Q: The target is the chemotaxis protein CheW from Holophagaceae.

Target sequence: MTQFATFNVGDHLFGLDILRVREIIRVSSITPVPRSDAHLRGLINLRGQIVTILDLAVRLGQQARPVKDSSHIVILKHGAGAQDKGNGGGQDILGLLVDAIGDVVEADVALAEAPPANLSGAEERFLSGVLKTDAGLLVLLNLQELMTTG

Starting minibinder: SLMMDMRKFRFRMYAKYSDLSDDKRDQIGELLSEFPKEGPRNPEELRALQAEYRRKMERVRNQ

Predicted starting complex, target first:
């Protein structure tokens, strides 16, 4: 049994292993990075640490949209993706911009099914599976693929 | 398990207090890091510990 941190992006509930989560914050001003990929919303300074903000909606193929009152940043633990070592990457902290925070869901990862094609418009490589849970359909993220360039 | 319940509690508290200033969020984080060290032995102790720490965290919010 695995505990999933869950959150909404568009019309779907997504999740990742709660052990990968460092903390959660409400969205404040995000500093844009010129000439960055579309899914890179920008940077924030969290208590002296630079956090790179990935716009999860855009990464998953949805349209960019304004931050809402319900929007949050899910800050990931350092090394959660394990292999990104680009310049400054070993010290960079990643945050996921999401539409709203869900509850913690416990489920058996072994019961995960392959995600349907074009689920939520997302490329299949960004999804590691789909689970039926008491909270409904939970779409599991592939953090390693989300962090790749392209 | 009680360990899983403790993890769920930490996640919920981080989310609940996500709109506080950096200084107050640091205090919340410190309180939550102390929480596992006191480790409950049964569900009643877990409830009591959660209630105690909810009160401490509300005190931080109201400073």

A: All the structures and binding effects discussed here are predictions, with no measurements behind them.

Q: What does the binder edit R12Y do?

A: R12, on the binder's first helix, forms a salt bridge with target D103. With tyrosine there, predicted affinity decreases, and the starting design remains the parent. The variant cannot be placed reliably on the target, but losing a positive charge near D103 is a plausible cost.

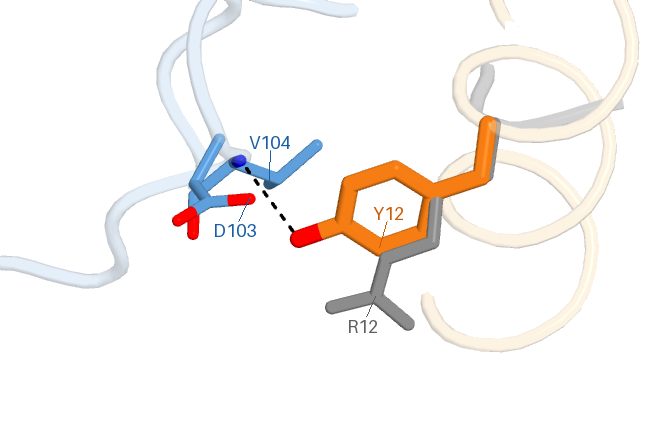
R12Y beside target D103 and V104, with the old side chain in gray, the new one in orange and target residues in blue. Here and below, any dashes link polar atoms that lie close in one sampled model; some don't hold up in repeat predictions, and the text doesn't count them.

Q: What about F11A+S18D+D26S?

A: F11, on the first helix, rests in a hydrophobic patch of target A5, I18, V21, I24, I101 and V104. Binder loop residue S18 touches target I25 and hydrogen bonds to H72 and, backbone to backbone, to R26. D26, on the second helix, forms a salt bridge with target R47. The combination is a poorer predicted binder, and its position is uncertain. Stripping the ring from that patch may hurt, but this round cannot separate the edits.

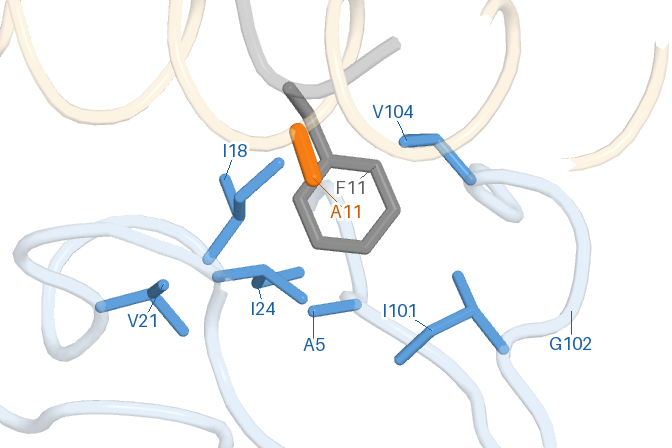
F11A among target A5, I18, V21, I24, I101 and V104.

Q: And F11V on its own?

A: This changes only the ring in the hydrophobic patch. The modelled interface deteriorates, leaving no dependable picture of the new contacts. Valine is also hydrophobic, but is probably too short to span the patch.

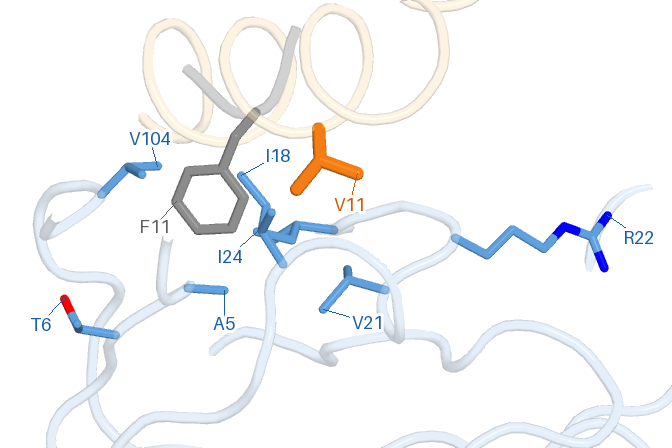
F11V with target A5, I18, V21, I24 and V104.

Q: How does D19S fare?

A: D19 sits in the binder's loop, against target R26. The variant is inferior by the score, and how it docks is unclear. A negative charge may suit the neighboring arginine better than serine's hydroxyl does.

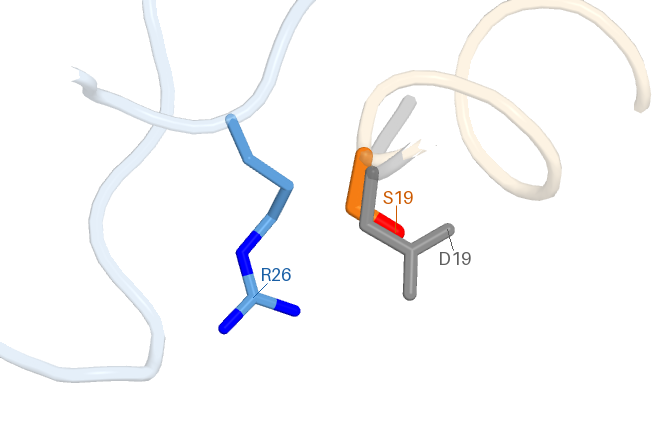
D19S near target R26, with the variant laid onto the parent's pose.

Q: What happens with D22W?

A: D22, on the second helix, only grazes target R47. Predicted affinity decreases. No trustworthy arrangement emerges, though a bulky ring may be harder to accommodate beside that arginine than a small acid.

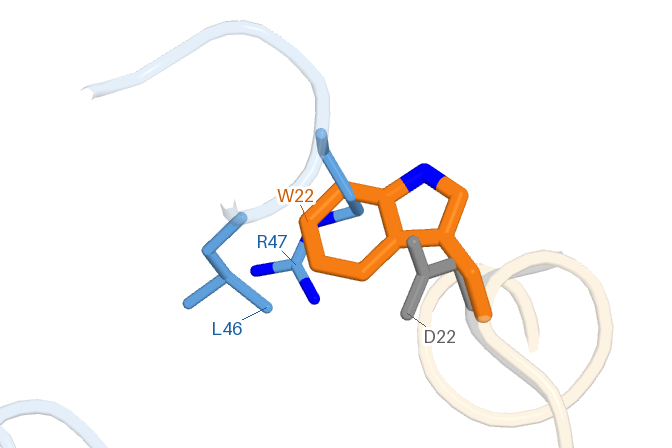
D22W near target L46 and R47, superimposed on the parent's pose.

Q: What does F11M give?

A: It replaces the ring lying among target A5, I24, V104 and their neighbors with a flexible hydrophobic chain. The result is a poorer predicted binder whose contacts are uncertain. The patch seems to need phenylalanine's broad, flat shape as well as its oiliness.

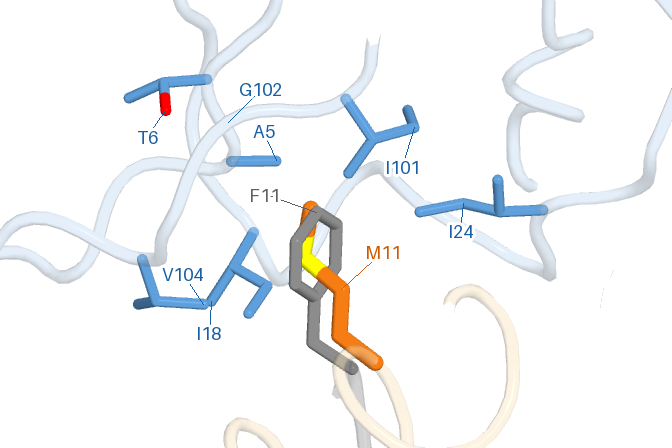
F11M among target A5, I18, I24, I101 and V104.

Q: And K8S+R12M+Y14L?

A: All three lie on the first helix. K8 rests against target Q3 and V104, R12 pairs with target D103, and Y14 leans on target E23. The modelled interface improves greatly, and this becomes the parent.

S8 hydrogen bonds to target Q3 while still touching V104, M12 only brushes target D103 and V104, and L14 settles against target I24. Binder D5 also gains a hydrogen bond to target Q3, and binder R10 bonds to the backbone of target V21 and R22. Smaller side chains may let the helix seat more closely, but no single edit can take the credit.

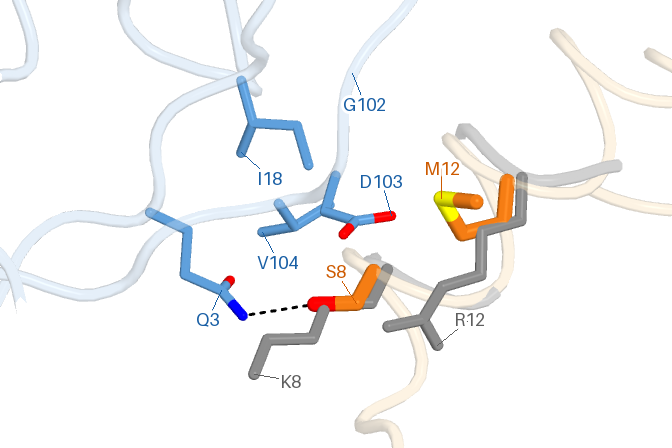
K8S and R12M with target Q3, I18, G102, D103 and V104.

Q: What comes of D5E+R7A+S8R?

A: On the first helix, D5 and S8 both hydrogen bond to target Q3, S8 also touches target V104, and R7 lies against target L19. Predicted affinity decreases sharply, and the binder has no well-defined placement. Longer side chains might crowd Q3 while alanine gives up the L19 contact, but their separate effects are unknown.

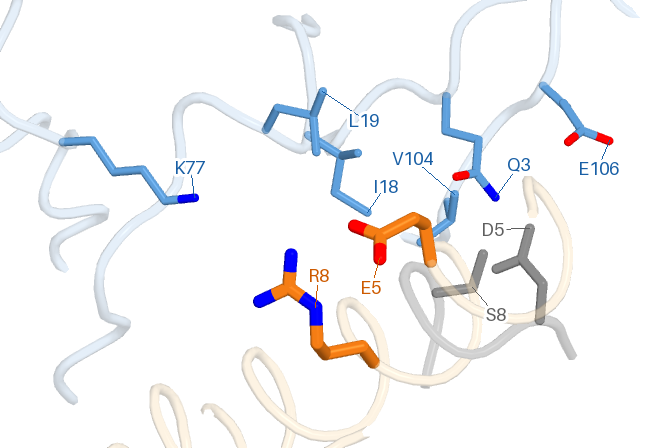
S8R and D5E laid onto the parent's pose, with target Q3, L19, V104 and E106.

Q: How about D19E?

A: The loop aspartate against target R26 grows by one carbon and keeps its charge. This variant is far inferior by the score. E19 still touches R26, and binder D22 gains contact with target R47, so the contacts do not explain the drop.

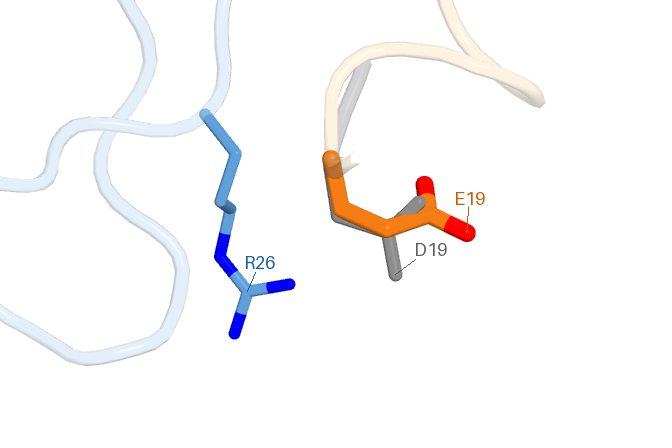
D19E beside target R26.

Q: What does A15K do?

A: A15, on the first helix, touches target I101. Predicted affinity increases, and the edit is carried into the parent. K15 keeps that contact and adds a hydrogen bond to the backbone of target G102 and a salt bridge with D103. Binder D22 also comes against target R47. Lysine probably fits because its hydrocarbon stem can lie along I101 while its charged tip reaches polar partners.

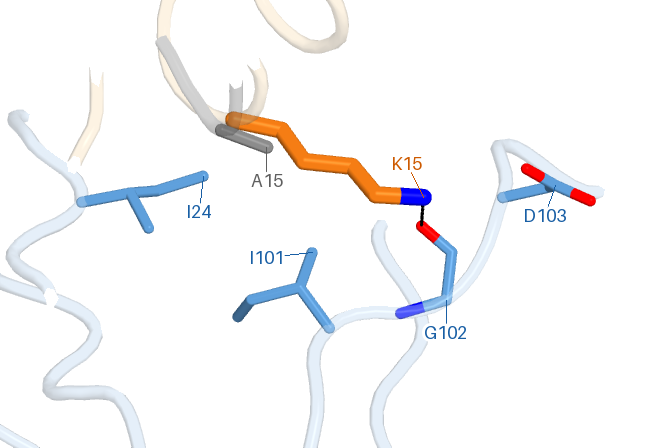
A15K with target I24, I101, G102 and D103.

Q: And D19Q?

A: The aspartate beside target R26 becomes a longer, neutral amide. The modelled interface deteriorates, although Q19 still contacts R26. Since serine, glutamate and glutamine all trail aspartate, the position may need both short length and negative charge, but the contacts do not show why.

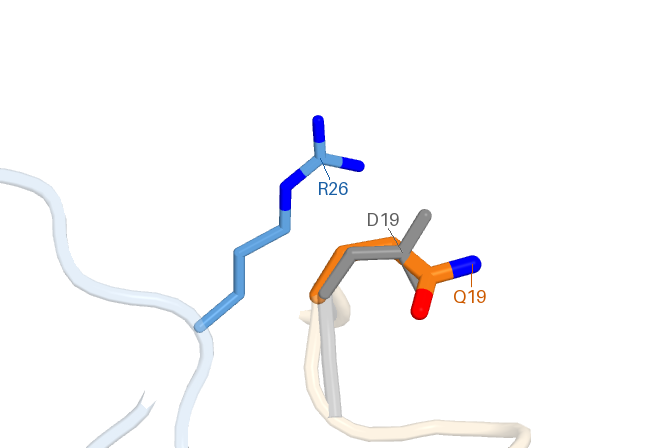
D19Q beside target R26.

Q: What is the effect of S18A?

A: In this parent, S18 nestles against target I24 and I25, shares a backbone hydrogen bond with R26 and hydrogen bonds to H72. Alanine makes a poorer predicted binder. It keeps all of these except the bond to H72, which suggests that the serine hydroxyl matters.

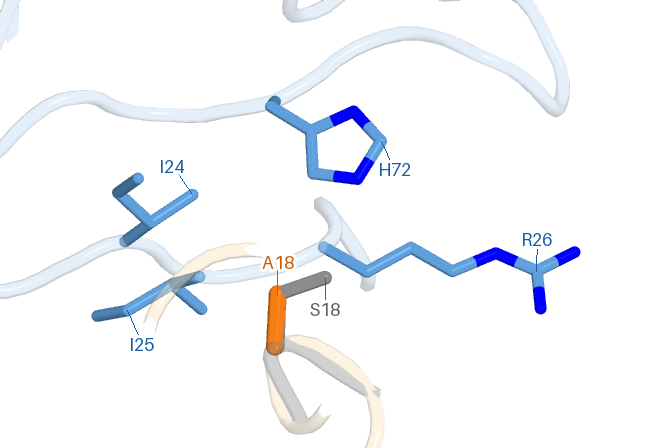
S18A with target I24, I25, R26 and H72.

Q: And S18I at the same position?

A: Here the serine bonded to target H72 and the R26 backbone gives way to a branched hydrophobic residue. Predicted affinity decreases steeply. Binder I18 touches target I24, I25, R26 and H72 but makes neither hydrogen bond. Binder K15 gains contact with target I24, and D19 gains a salt bridge with target R26. Meanwhile binder F11 loses target I24, and D22 loses its backbone hydrogen bond to target R47. The added bulk probably shifts the binder, costing more than the new contacts return.

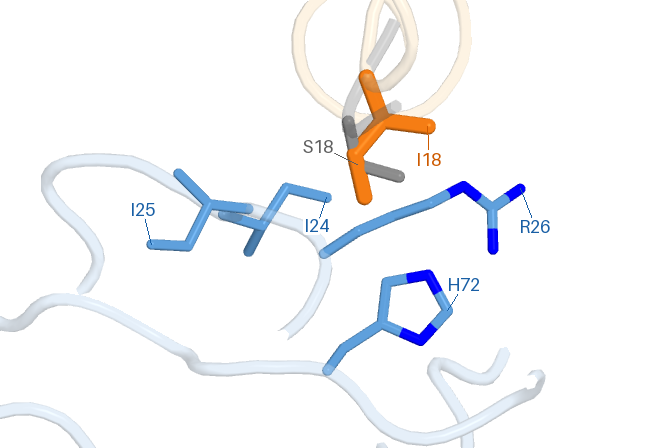
S18I with target I24, I25, R26 and H72.

Q: How does D5N+F11Q+D26A turn out?

A: D5 hydrogen bonds to target Q3, F11 fills the hydrophobic patch, and D26 pairs with target R47. The modelled interface deteriorates badly, with no reliable docking arrangement. A polar amide in the patch is a reasonable suspect, given the other F11 edits, though the accompanying changes could contribute.

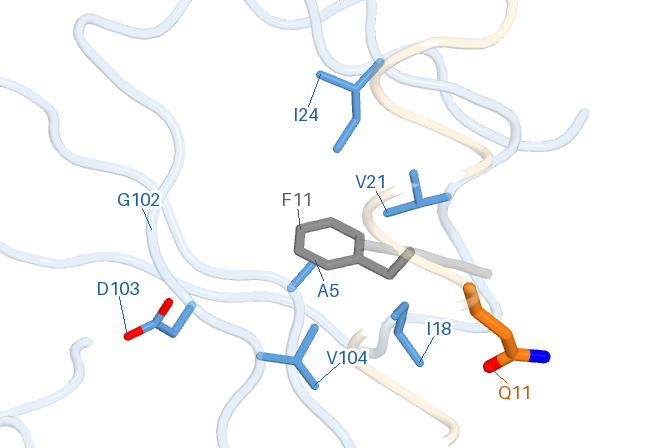
F11Q among target A5, I18, V21, I24 and V104.

Q: What about M12R?

A: M12 makes only glancing contact with target D103 and V104, and this edit restores the starting residue. The variant is superior by the score and becomes the parent. R12 holds no steady contact with the target, but binder K15 gains a hydrogen bond to the backbone of target I101. The benefit may be indirect, or reflect looser attraction to D103. It also suggests that R12M is not the source of the earlier triple edit's gain.

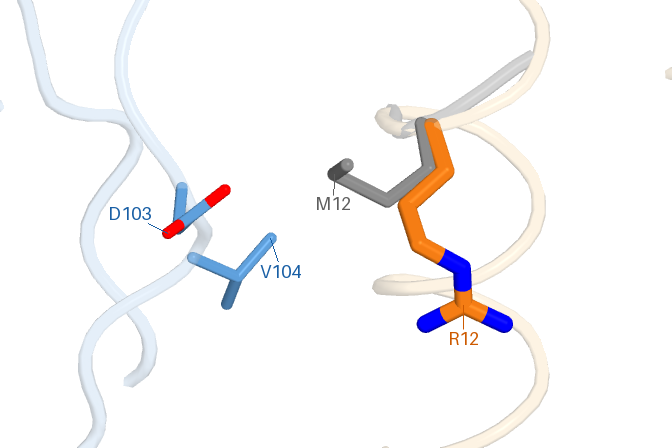
M12R near target D103 and V104.

Q: What happens with F11L?

A: F11 now lies against target A5, I18, I24, I101 and V104. Leucine gives a much poorer predicted binder that cannot be positioned with confidence. Like valine and methionine, it is hydrophobic but apparently no substitute for the aromatic ring.

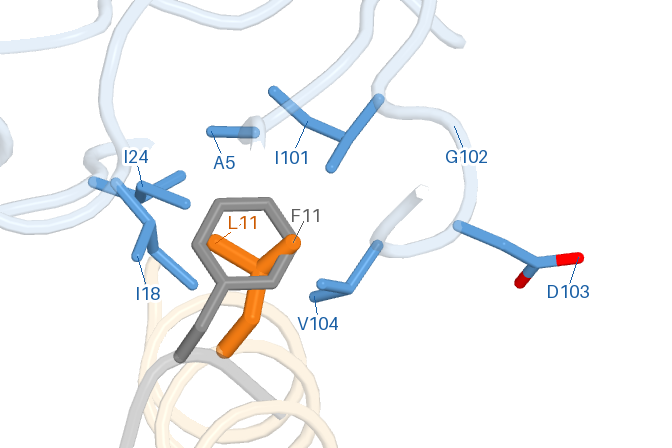
F11L among target A5, I18, I24, I101 and V104.

Q: And D26E?

A: D26 rests against target R47 and forms a salt bridge with it. Predicted affinity is about the same, so the parent stays. E26 keeps both interactions, perhaps because the flexible arginine accommodates either length.

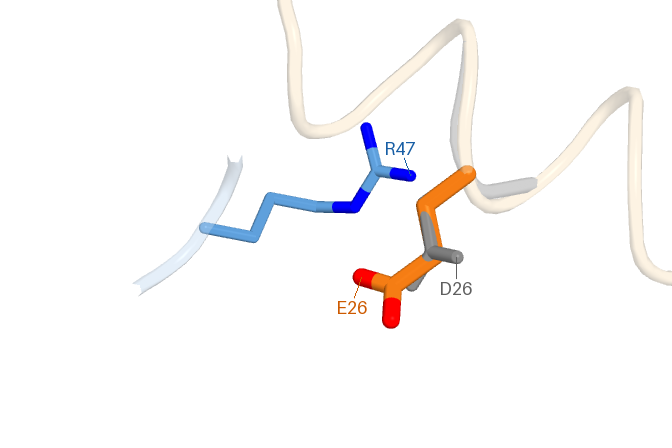
D26E beside target R47.

Q: What does D26N do?

A: It removes the charge that pairs with target R47 while keeping a similar shape. The variant is roughly level by the score and is not carried forward. N26 still touches R47 and now hydrogen bonds to it, so a neutral polar partner appears sufficient.

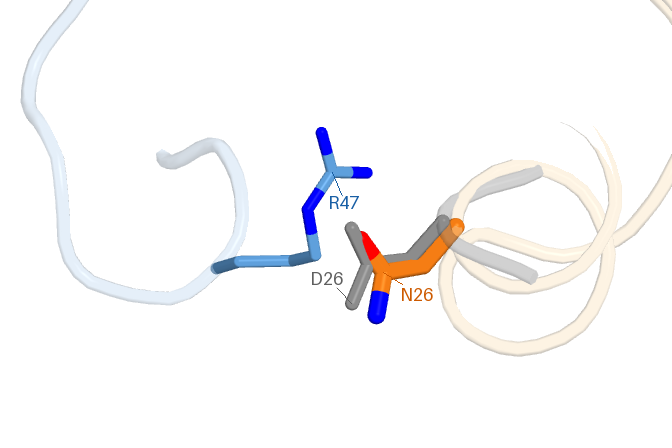
D26N beside target R47.

Q: Which design is best overall?

A: The parent left by M12R, which differs from the start by K8S+Y14L+A15K. It is a far better predicted binder than the start, with a confidently modelled interface.

Its sequence: SLMMDMRSFRFRMLKKYSDLSDDKRDQIGELLSEFPKEGPRNPEELRALQAEYRRKMERVRNQ

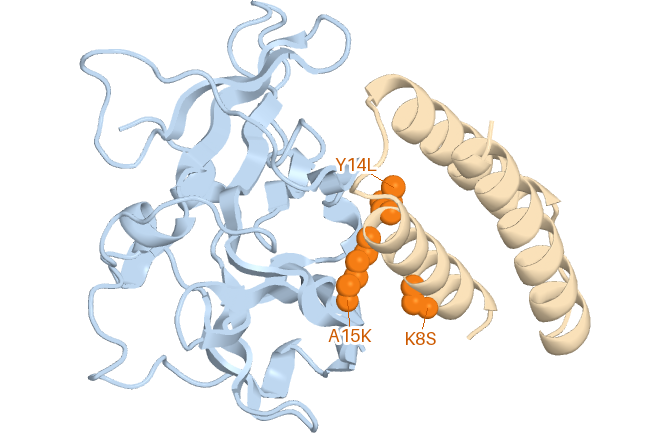
The whole final complex, with the target in pale blue, the binder in pale orange and side chains that differ from the start as orange spheres.

Q: What does this target want from a binder?

A: The predictions favor phenylalanine at binder position 11, covering the hydrophobic patch of target A5, I18, I24, I101 and V104. Along the same helix they favor lysine at 15, reaching target D103 and the backbone of I101 and G102, and arginine at 12, despite its lack of a steady contact. Serine at 8 by target V104 and leucine at 14 against target I24 are supported only in combination. In that setting, binder R10 bonds to the backbone of target V21 and R22, while binder M4 and R7 meet target Q3 and L19 respectively.

In the loop, they favor serine at 18, small enough to pair with the backbone of target R26 and able to bond to H72, and aspartate at 19 beside R26. Binder position 26 is more tolerant, with aspartate, glutamate and asparagine all serving target R47.

The predictions argue against aliphatic replacements for the ring at 11, hydrophobic bulk or a missing hydroxyl at 18, tyrosine at 12 and tryptophan at 22. At 19, they disfavor even the conservative change to glutamate.